Mutating a minibinder against a Pseudoalteromonas GGDEF domain-containing protein

The binder covers a patch of strands and neighbouring helices on a GGDEF domain-containing protein from Pseudoalteromonas, where leucine and methionine side chains lie beside several acidic ones. Nothing here has been made or tested, so all structures and binding effects are predictions.

Target sequence: MLIIDIDHFKSINDEFGHDVGDIILKLLANKYNDIFVDNAQFARLGGEEFGGYLPTSKMLQVSDFCQHLIDLAHSINVKNVRHLTVSIGVAKQTPNEPLDKVMKRAEQALYVAKQTGRDRFEIAPN

Starting binder, 91 residues: SDDDDESEEEREYRRRERIEEFNKIDVDEVVDKKEKTAKEAKESNDPKVIKKAKRNAGQILYLYRLAYVVAKEDPEKAERLKNRLQEILNQ

Modelled complex:
């Protein structure tokens, strides 16, 4: 499970207006929807937050996948907003783990990613 | 941190908005529709059915996150929704 959050999104809205923030959300959602393919799941979870669920077979590549999500955020160029970044929290669901526990671990990993510099992903320990 | 960039009023507004959306949900009606769409995709190779099922899966993830975020406000309803959604995900 992945939780993706746009870094400094409030500051973007304050500086450039909410209409620019909405354009960024739509562009980023379109780019991410194009790479969550096959059995992978993607949704906007609210505000500046996106969620993803990768099948177990794709979890071996999760680091490369997360770096790709980060690189796609860097590619967004709307007006003078440059170098848009995201922070990502990742948790691998263990057998019999309830989804709310895996989501909690992903949220905690997201917090670590933000506190250790942003513009990066963090994978929760098992 | 990003949490320091957002005022307490903005965090409370978004939390309240999520609670209001959750209160409008009829758990059985919403889950039954999502389950039906997921089952149809397992029985079809029609690209339109598969595309609908992908959107449906994203909506399931959203509903699960919503139930997780608002669990303290209505623990019984949130637990019902999570359990019903988990049954779909286990199929």
């Amino acid at each position: 499970m992945l939780i993706i959050d746009i870094d400094h999104f409030k500051s973007i809205n304050d500086e450039f207006g909410h209409d620019v923030g909405d354009i960024i959300l739509k562009l980023l959602a379109n780019k991410y929807n194009d790479i969550f393919v096959d059995n992978a799941q993607f949704a906007r979870l609210g505000g500046e937050e996106f969620g993803g669920y990768l099948p177990t077979s794709k979890m071996l590549q999760v680091s490369d996948f997360c770096q790709h999500l980060i690189d796609l955020a860097h590619s967004i160029n709307v007006k003078n907003v440059r170098h848009l970044t995201v922070s990502i929290g990742v948790a691998k669901q263990t057998p019999n783990e309830p989804l709310d526990k895996v989501m909690k671990r992903a949220e905690q990993a997201l917090y670590v990613a933000k506190q250790t510099g942003r513009d990066r992903f963090e994978i929760a320990p098992n | 941190s990003d949490d320091d960039d957002e005022s307490e009023e903005e965090r409370e507004y978004r939390r309240r908005e999520r609670i209001e959306e959750f209160n409008k949900i009829d758990v059985d009606e919403v889950v039954d529709k999502k389950e039906k769409t997921a089952k149809e995709a397992k029985e079809s190779n029609d690209p339109k059915v598969i595309k609908k099922a992908k959107r449906n899966a994203g909506q399931i993830l959203y509903l699960y996150r919503l139930a997780y975020v608002v669990a303290k406000e209505d623990p019984e309803k949130a637990e019902r929704l999570k359990n019903r959604l988990q049954e779909i995900l286990n199929q």

The binder lays its third helix across this patch, with further contacts from its opening loop and helices 1 and 4. Each variant is made from the running best, initially the starting design.

The first variant has glycine in place of Ser1, a loop residue with no steady target contact, and tryptophan in place of Tyr62, which rests on the target's Leu45 from helix 3. Is it a weaker or stronger partner for the target? Weaker, by prediction, and no reliable pose emerges. The larger ring may crowd Leu45, though the two mutations cannot be judged separately.

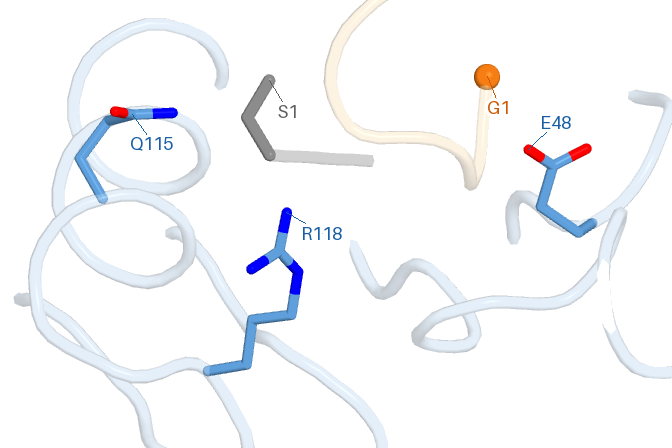
Glycine (new, orange) in place of Ser1 (old, gray), overlaid on the earlier pose, with target Glu48, Gln115 and Arg118 (blue). Throughout, dashed lines are the polar contacts of just the one model drawn; the discussion ignores those that don't recur across predictions.

Leu61, in helix 3, lies against the target's Met1, Gly51 and Gly52. Would isoleucine in place of Leu61 strengthen the binder's grip? No, it weakens the predicted grip. Isoleucine touches the target's Gln41 and Tyr53 instead. Because it branches nearer the backbone, it probably cannot follow leucine into the space over the glycines.

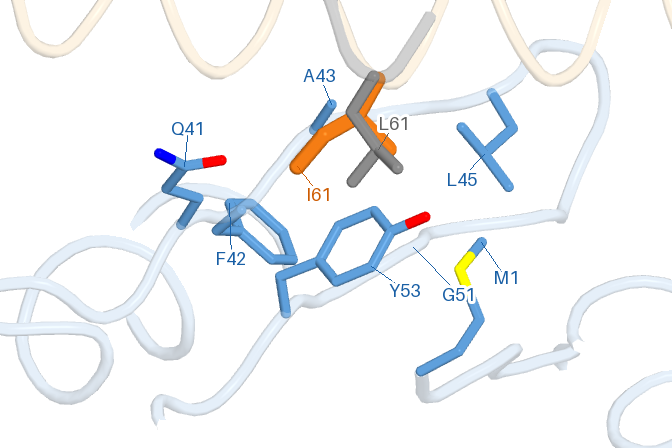
Isoleucine in place of Leu61, with target Met1, Gln41, Gly51 and Tyr53.

In helix 3, Lys54 hydrogen-bonds to the backbone of the target's Phe36, while Arg65 lies along the target's Leu45 and Met103 and forms salt bridges with Glu49 and Glu107. Could arginine in place of Lys54, with glycine in place of Arg65, cost the binder some grip? Yes, the modelled grip loosens sharply, and the binder cannot be placed with confidence. Glycine is the likelier cause, since it gives up the charge pairing and tends to destabilize helices, but it is not tried alone.

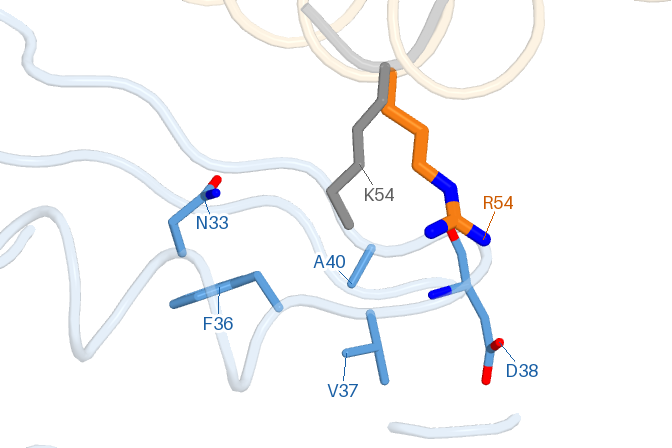
Arginine in place of Lys54, overlaid on the earlier pose, with target Asn33, Phe36 and Asp38.

Tyr68, in helix 3, covers the target's Asp100, Met103 and Lys104 and hydrogen-bonds to Glu107. Does the variant with lysine in place of Tyr68 show enhanced affinity over the running best? No, predicted affinity is greatly diminished, and the pose is uncertain. Despite the nearby acids, a flexible positive chain seems a poor substitute for a broad ring bearing a hydroxyl.

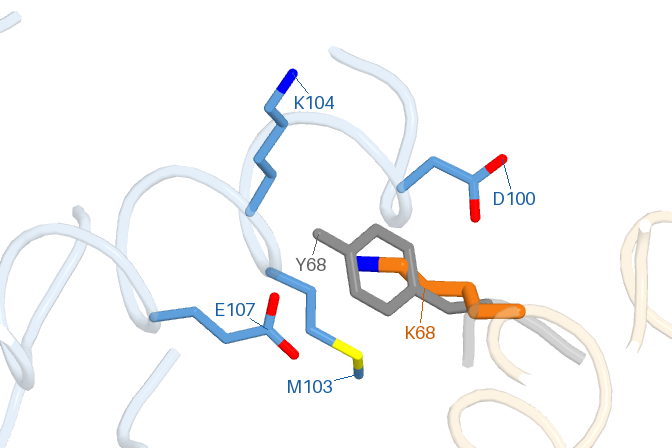
Lysine in place of Tyr68, with target Asp100, Met103, Lys104 and Glu107.

The binder's loop residue Glu6 touches the target's Lys10, and Lys82 in helix 4 leans on the target's Asp100 in a salt bridge. What's the likely effect of aspartate in place of Glu6 with phenylalanine in place of Lys82? A large predicted loss in binding, with no dependable pose. One plausible reason is that Asp100 trades a charged partner for a nonpolar ring.

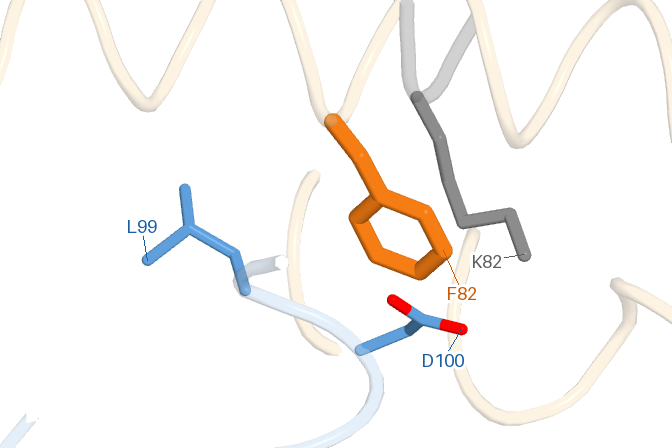
Phenylalanine in place of Lys82, with target Leu99 and Asp100.

Leu61 and Tyr62 of helix 3 together cover the target's Met1, Gly51, Gly52 and Leu45. With glycine in place of Leu61 and aspartate in place of Tyr62, is the binder a weaker or stronger partner? Far weaker, it appears from the modelling, which finds no convincing placement. The pair probably strips away nonpolar packing while setting a charge against Leu45.

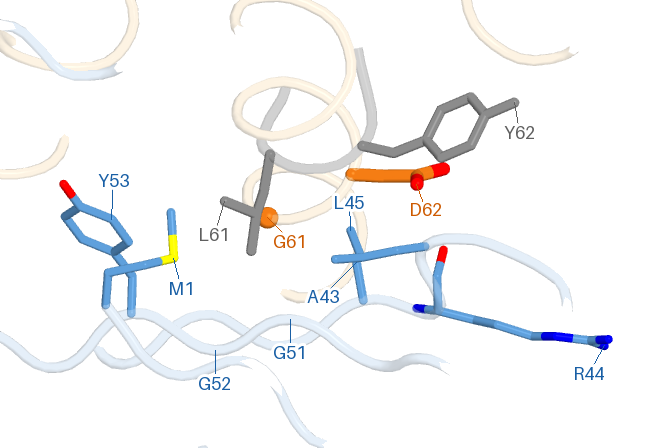
Glycine in place of Leu61 and aspartate in place of Tyr62, with target Met1, Leu45, Gly51 and Gly52.

Asp2, in the opening loop, hydrogen-bonds to the target's His8 and pairs with its Arg118. Tyr64, in helix 3, rests on the target's Leu99 and Asp100. Would asparagine in place of Asp2 with aspartate in place of Tyr64 strengthen the grip? No, the computed grip is much weaker, and the pose is unresolved. Asp64 may uncover Leu99 and repel Asp100, and the loop's lost charge could also matter.

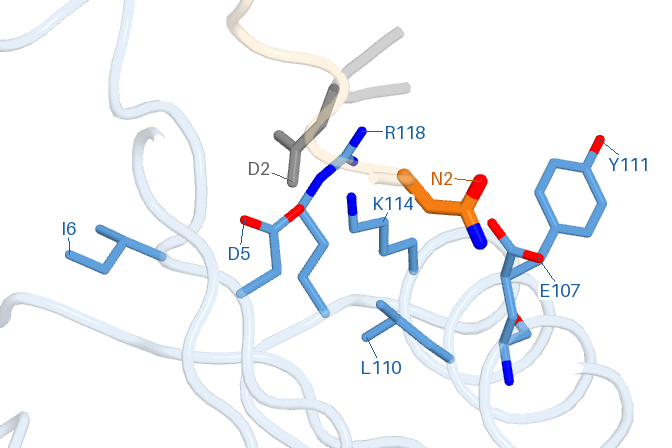
Asparagine in place of Asp2, overlaid on the earlier pose, with target Asp5, Lys114 and Arg118.

Arg18, in helix 1, bonds to the backbone of the target's Leu45 and pairs with its Glu49, while the binder's Tyr68 contacts the target helix from Asp100 to Glu107. Could lysine in place of both Arg18 and Tyr68 cost some grip? Yes, the predicted grip loosens greatly, leaving no trustworthy pose. Lys68 alone already brings a large predicted loss, so this says little about position 18.

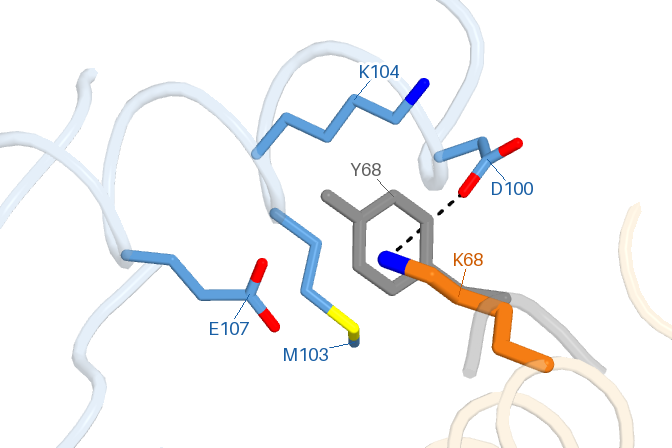
Lysine in place of Tyr68, beside target Asp100, Met103, Lys104 and Glu107.

Aspartate in place of Glu6 now comes alone, shortening the loop side chain that touches the target's Lys10. Does this variant show enhanced affinity? No, predicted affinity is comparable. Asp6 has no steady partner, so that contact seems dispensable, which points to Phe82 as the trouble in the earlier pair. The starting design remains the running best.

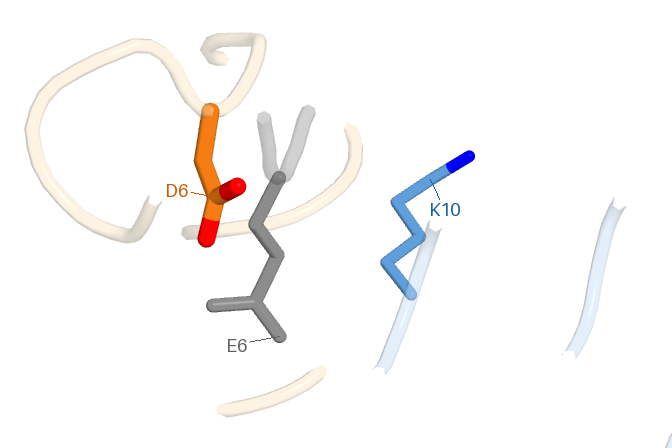
Aspartate in place of Glu6, with target Lys10.

In helix 3, Gly58 only grazes the target's Phe42 and Ala43, and Tyr64 sits on its Leu99 and Asp100. What's the likely effect of alanine in place of Gly58 with phenylalanine in place of Tyr64? A predicted gain in binding, and both mutations enter the running best. Ala58 and Leu61 now press on the target's Ala43, while Phe64 keeps the Leu99 contact. The added methyl may fill a gap and steady the helix, and the tyrosine hydroxyl seems unnecessary, but neither mutation can take the credit alone.

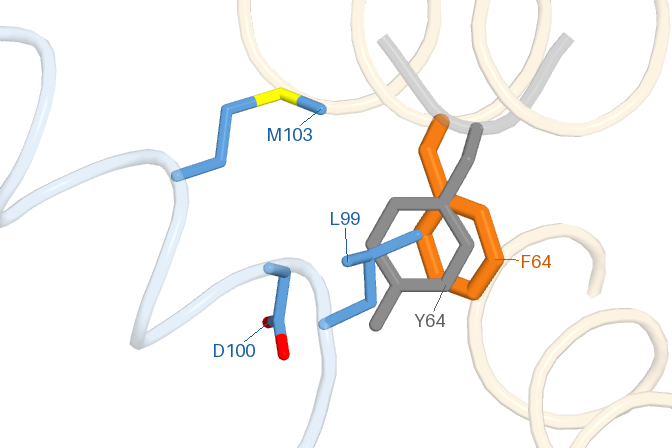
Phenylalanine in place of Tyr64, with target Leu99, Asp100 and Met103.

In this running best, the binder's loop residue Asp5 hydrogen-bonds to the target's Ser11. Is the variant with isoleucine in place of Asp5 a weaker or stronger partner? Apparently neither, as modelled, and it is not kept. Ile5 makes no lasting contact, but the binder's Asp3 gains a salt bridge with the target's Arg118, suggesting that the loop can trade one interaction for another.

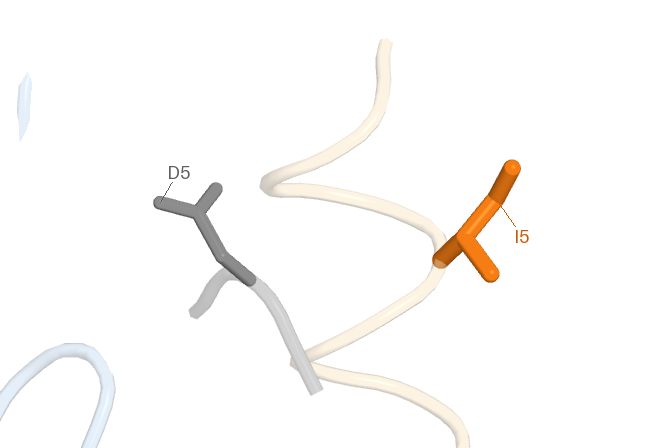
Isoleucine in place of Asp5, with the old binder overlaid on the new pose and no target residue close enough to draw.

Ala58, in helix 3, sits against the target's Ala43. Would isoleucine in place of Ala58 strengthen the grip? No, it severely weakens the predicted grip, and no clear pose is found. The space over this target strand probably admits a methyl group but not a bulky, branched side chain.

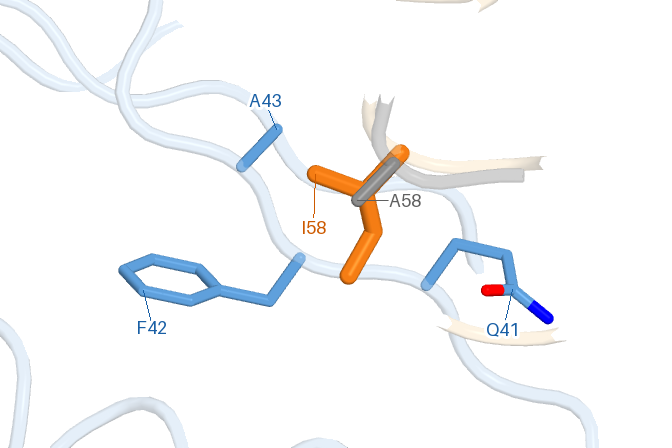
Isoleucine in place of Ala58, overlaid on the earlier pose, with target Gln41, Phe42 and Ala43.

The loop's Glu6 now touches the target's Lys10 while lying near its like-charged Glu48. Could aspartate in place of Glu6 cost some grip in this setting? No, the computed grip stays about as before, and the mutation is not kept. Asp6 has the same two neighbours, and Phe64 picks up contact with the target's Asp100. The length of this acid again seems to matter little.

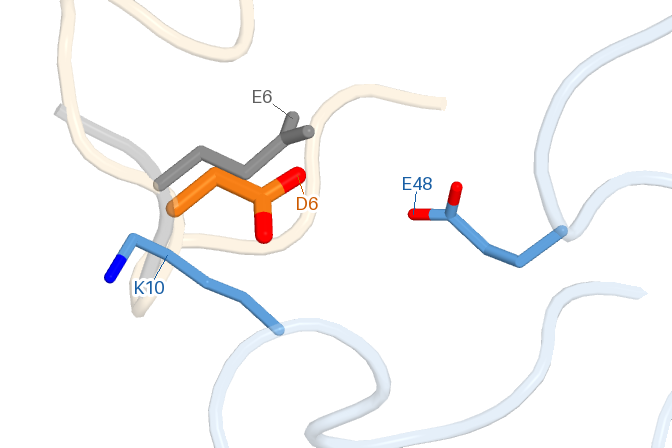
Aspartate in place of Glu6, with target Lys10 and Glu48.

Arg65 still reaches from helix 3 across the target's Leu45 and Met103 to Glu49 and Glu107. Does isoleucine in place of Arg65 enhance affinity over the running best? No, expected affinity falls steeply, and the binder's position becomes uncertain. Nonpolar bulk alone appears insufficient, probably because the two glutamates lose their positive partner.

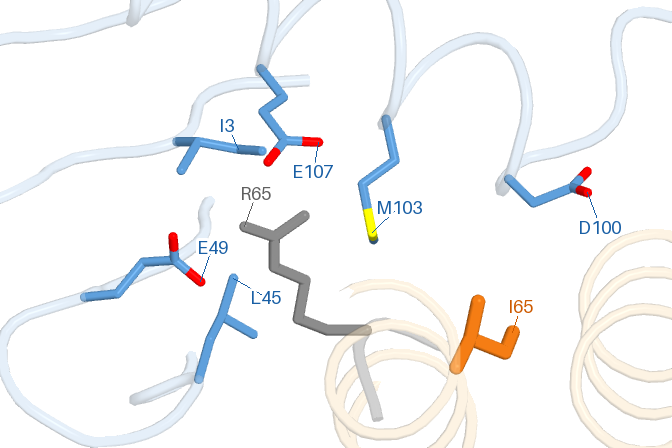
Isoleucine in place of Arg65, overlaid on the earlier pose, with target Leu45, Glu49, Met103 and Glu107.

On helix 3, Phe64 touches the target's Leu99, and Tyr68 lies against its Lys104 and Glu107, hydrogen-bonding to the latter. What's the likely effect of tryptophan in place of Phe64 with leucine in place of Tyr68? A heavy loss in predicted binding, without a credible pose. Leucine lacks tyrosine's ring and hydroxyl, and tryptophan may be too large, so either or both could be responsible.

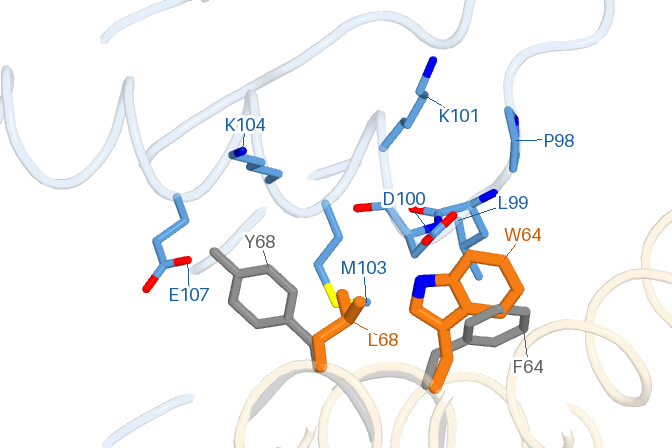
Leucine in place of Tyr68 and tryptophan in place of Phe64, overlaid on the earlier pose, with target Leu99, Met103, Lys104 and Glu107.

Lysine in place of Arg65 changes the helix 3 side chain that crosses the target's Leu45 and Met103 and pairs with Glu49 and Glu107. Is this variant a weaker or stronger partner? Stronger, by prediction, and it becomes the running best. Lys65 keeps all those interactions. Elsewhere the binder's Lys54, Leu61 and Phe64 gain contacts with the target's Asn33 backbone, Gln41 and Asp100, respectively. The binder's Glu6 and Glu10 let go of the target's Lys10, and Glu6 no longer lies near its Glu48. A slimmer positive side chain may let the helix settle more snugly.

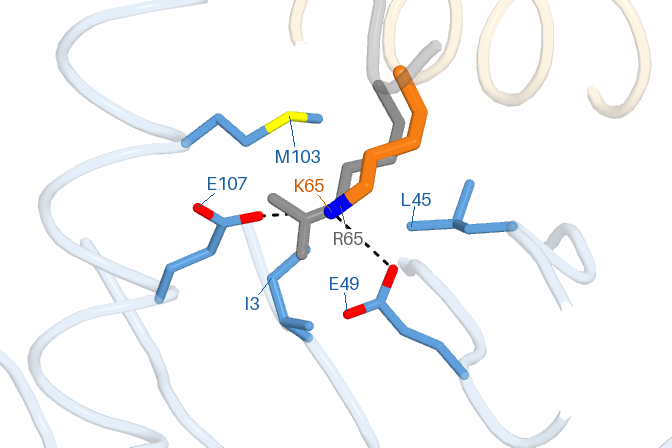
Lysine in place of Arg65, with target Leu45, Glu49, Met103 and Glu107.

Ala38, in helix 2, has no steady contact with the target. Could valine in place of Ala38 cost the binder some grip? Yes, the modelled grip loosens greatly. Val38 makes no steady contact either. Leu61 gains the target's Met1, but the binder's Ser1 and Lys54 lose hydrogen bonds to the target's Asp5 and Asn33, and Tyr68 loses its packing against Glu107 on the target. These shifts hardly explain so large a drop, though valine might disturb the binder's own fold.

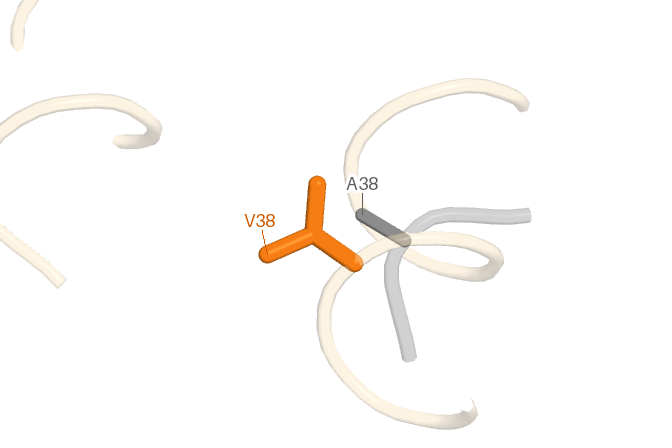
Valine in place of Ala38, with no target residue close enough to draw.

Asn90, in helix 4, hydrogen-bonds to the target's Tyr53. Does the variant with glutamate in place of Asn90 show enhanced affinity over the running best? Yes, predicted affinity is enhanced, and the mutation is carried forward. Glu90 bonds to the target's Gln93 instead, while the binder's Asp3 comes near the target's like-charged Glu48. The longer, charged side chain may make a better hydrogen bond, though the swap only partly explains the gain.

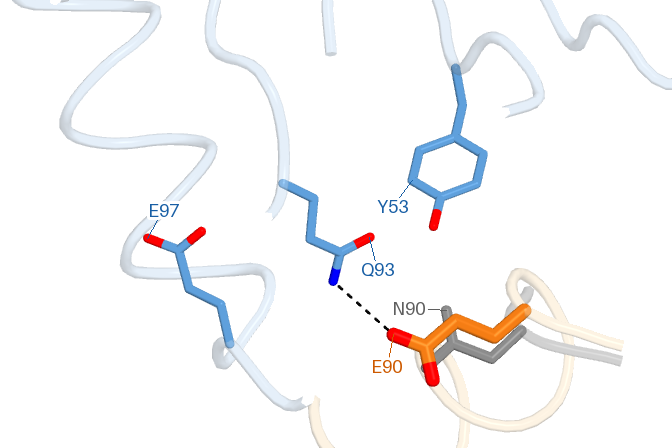
Glutamate in place of Asn90, with target Tyr53, Gln93 and Glu97.

Ala57, in helix 3, rests against the target's Gln41. Would leucine in place of Ala57 strengthen the grip? No, the predicted grip weakens drastically, no reliable pose remains, and alanine stays. As at position 58, the helix probably runs too close to the target to accept a large side chain.

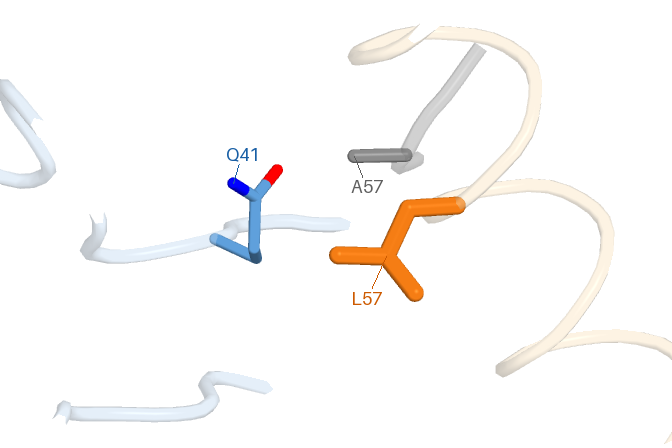
Leucine in place of Ala57, with target Gln41.

The best design overall has alanine in place of Gly58, phenylalanine in place of Tyr64, lysine in place of Arg65 and glutamate in place of Asn90. It is predicted to bind far better than the starting design, with a confidently modelled interface.

Final sequence: SDDDDESEEEREYRRRERIEEFNKIDVDEVVDKKEKTAKEAKESNDPKVIKKAKRNAAQILYLFKLAYVVAKEDPEKAERLKNRLQEILEQ

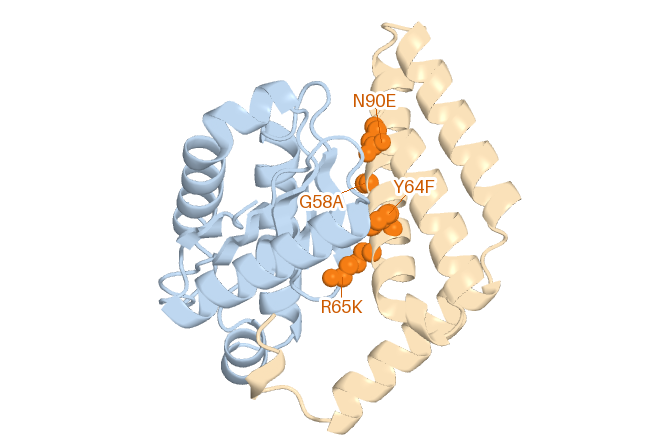
The whole final complex, with the target pale blue, the binder pale orange and the side chains that differ from the start as orange spheres.

The predictions favor a binder whose third helix carries the interface. Small residues suit positions 57 and 58, where alanines meet the target's Gln41 and Ala43. Leucine suits 61, over the target's strands, and tyrosine at 62 covers its Leu45. Phenylalanine at 64 lies on the target's Leu99, Asp100 and Met103, although neither 62 nor 64 is mutated alone. Position 65 wants a long positive side chain, lysine ahead of arginine, to reach the target's Glu49 and Glu107, and 68 favors tyrosine for its ring and its hydrogen bond to Glu107. Around this core, Lys54 bonds to the target's backbone, and helix 4 offers Lys82 to the target's Asp100 and Glu90 to its Gln93.

The predictions argue against bulk at 57 and 58, isoleucine at 61, loss of the positive charge at 65 and probably 82, and loss of the ring at 68. They also disfavor valine at 38, even though it makes no steady target contact. Loop positions 5 and 6 tolerate the single mutations tried, with no predicted gain.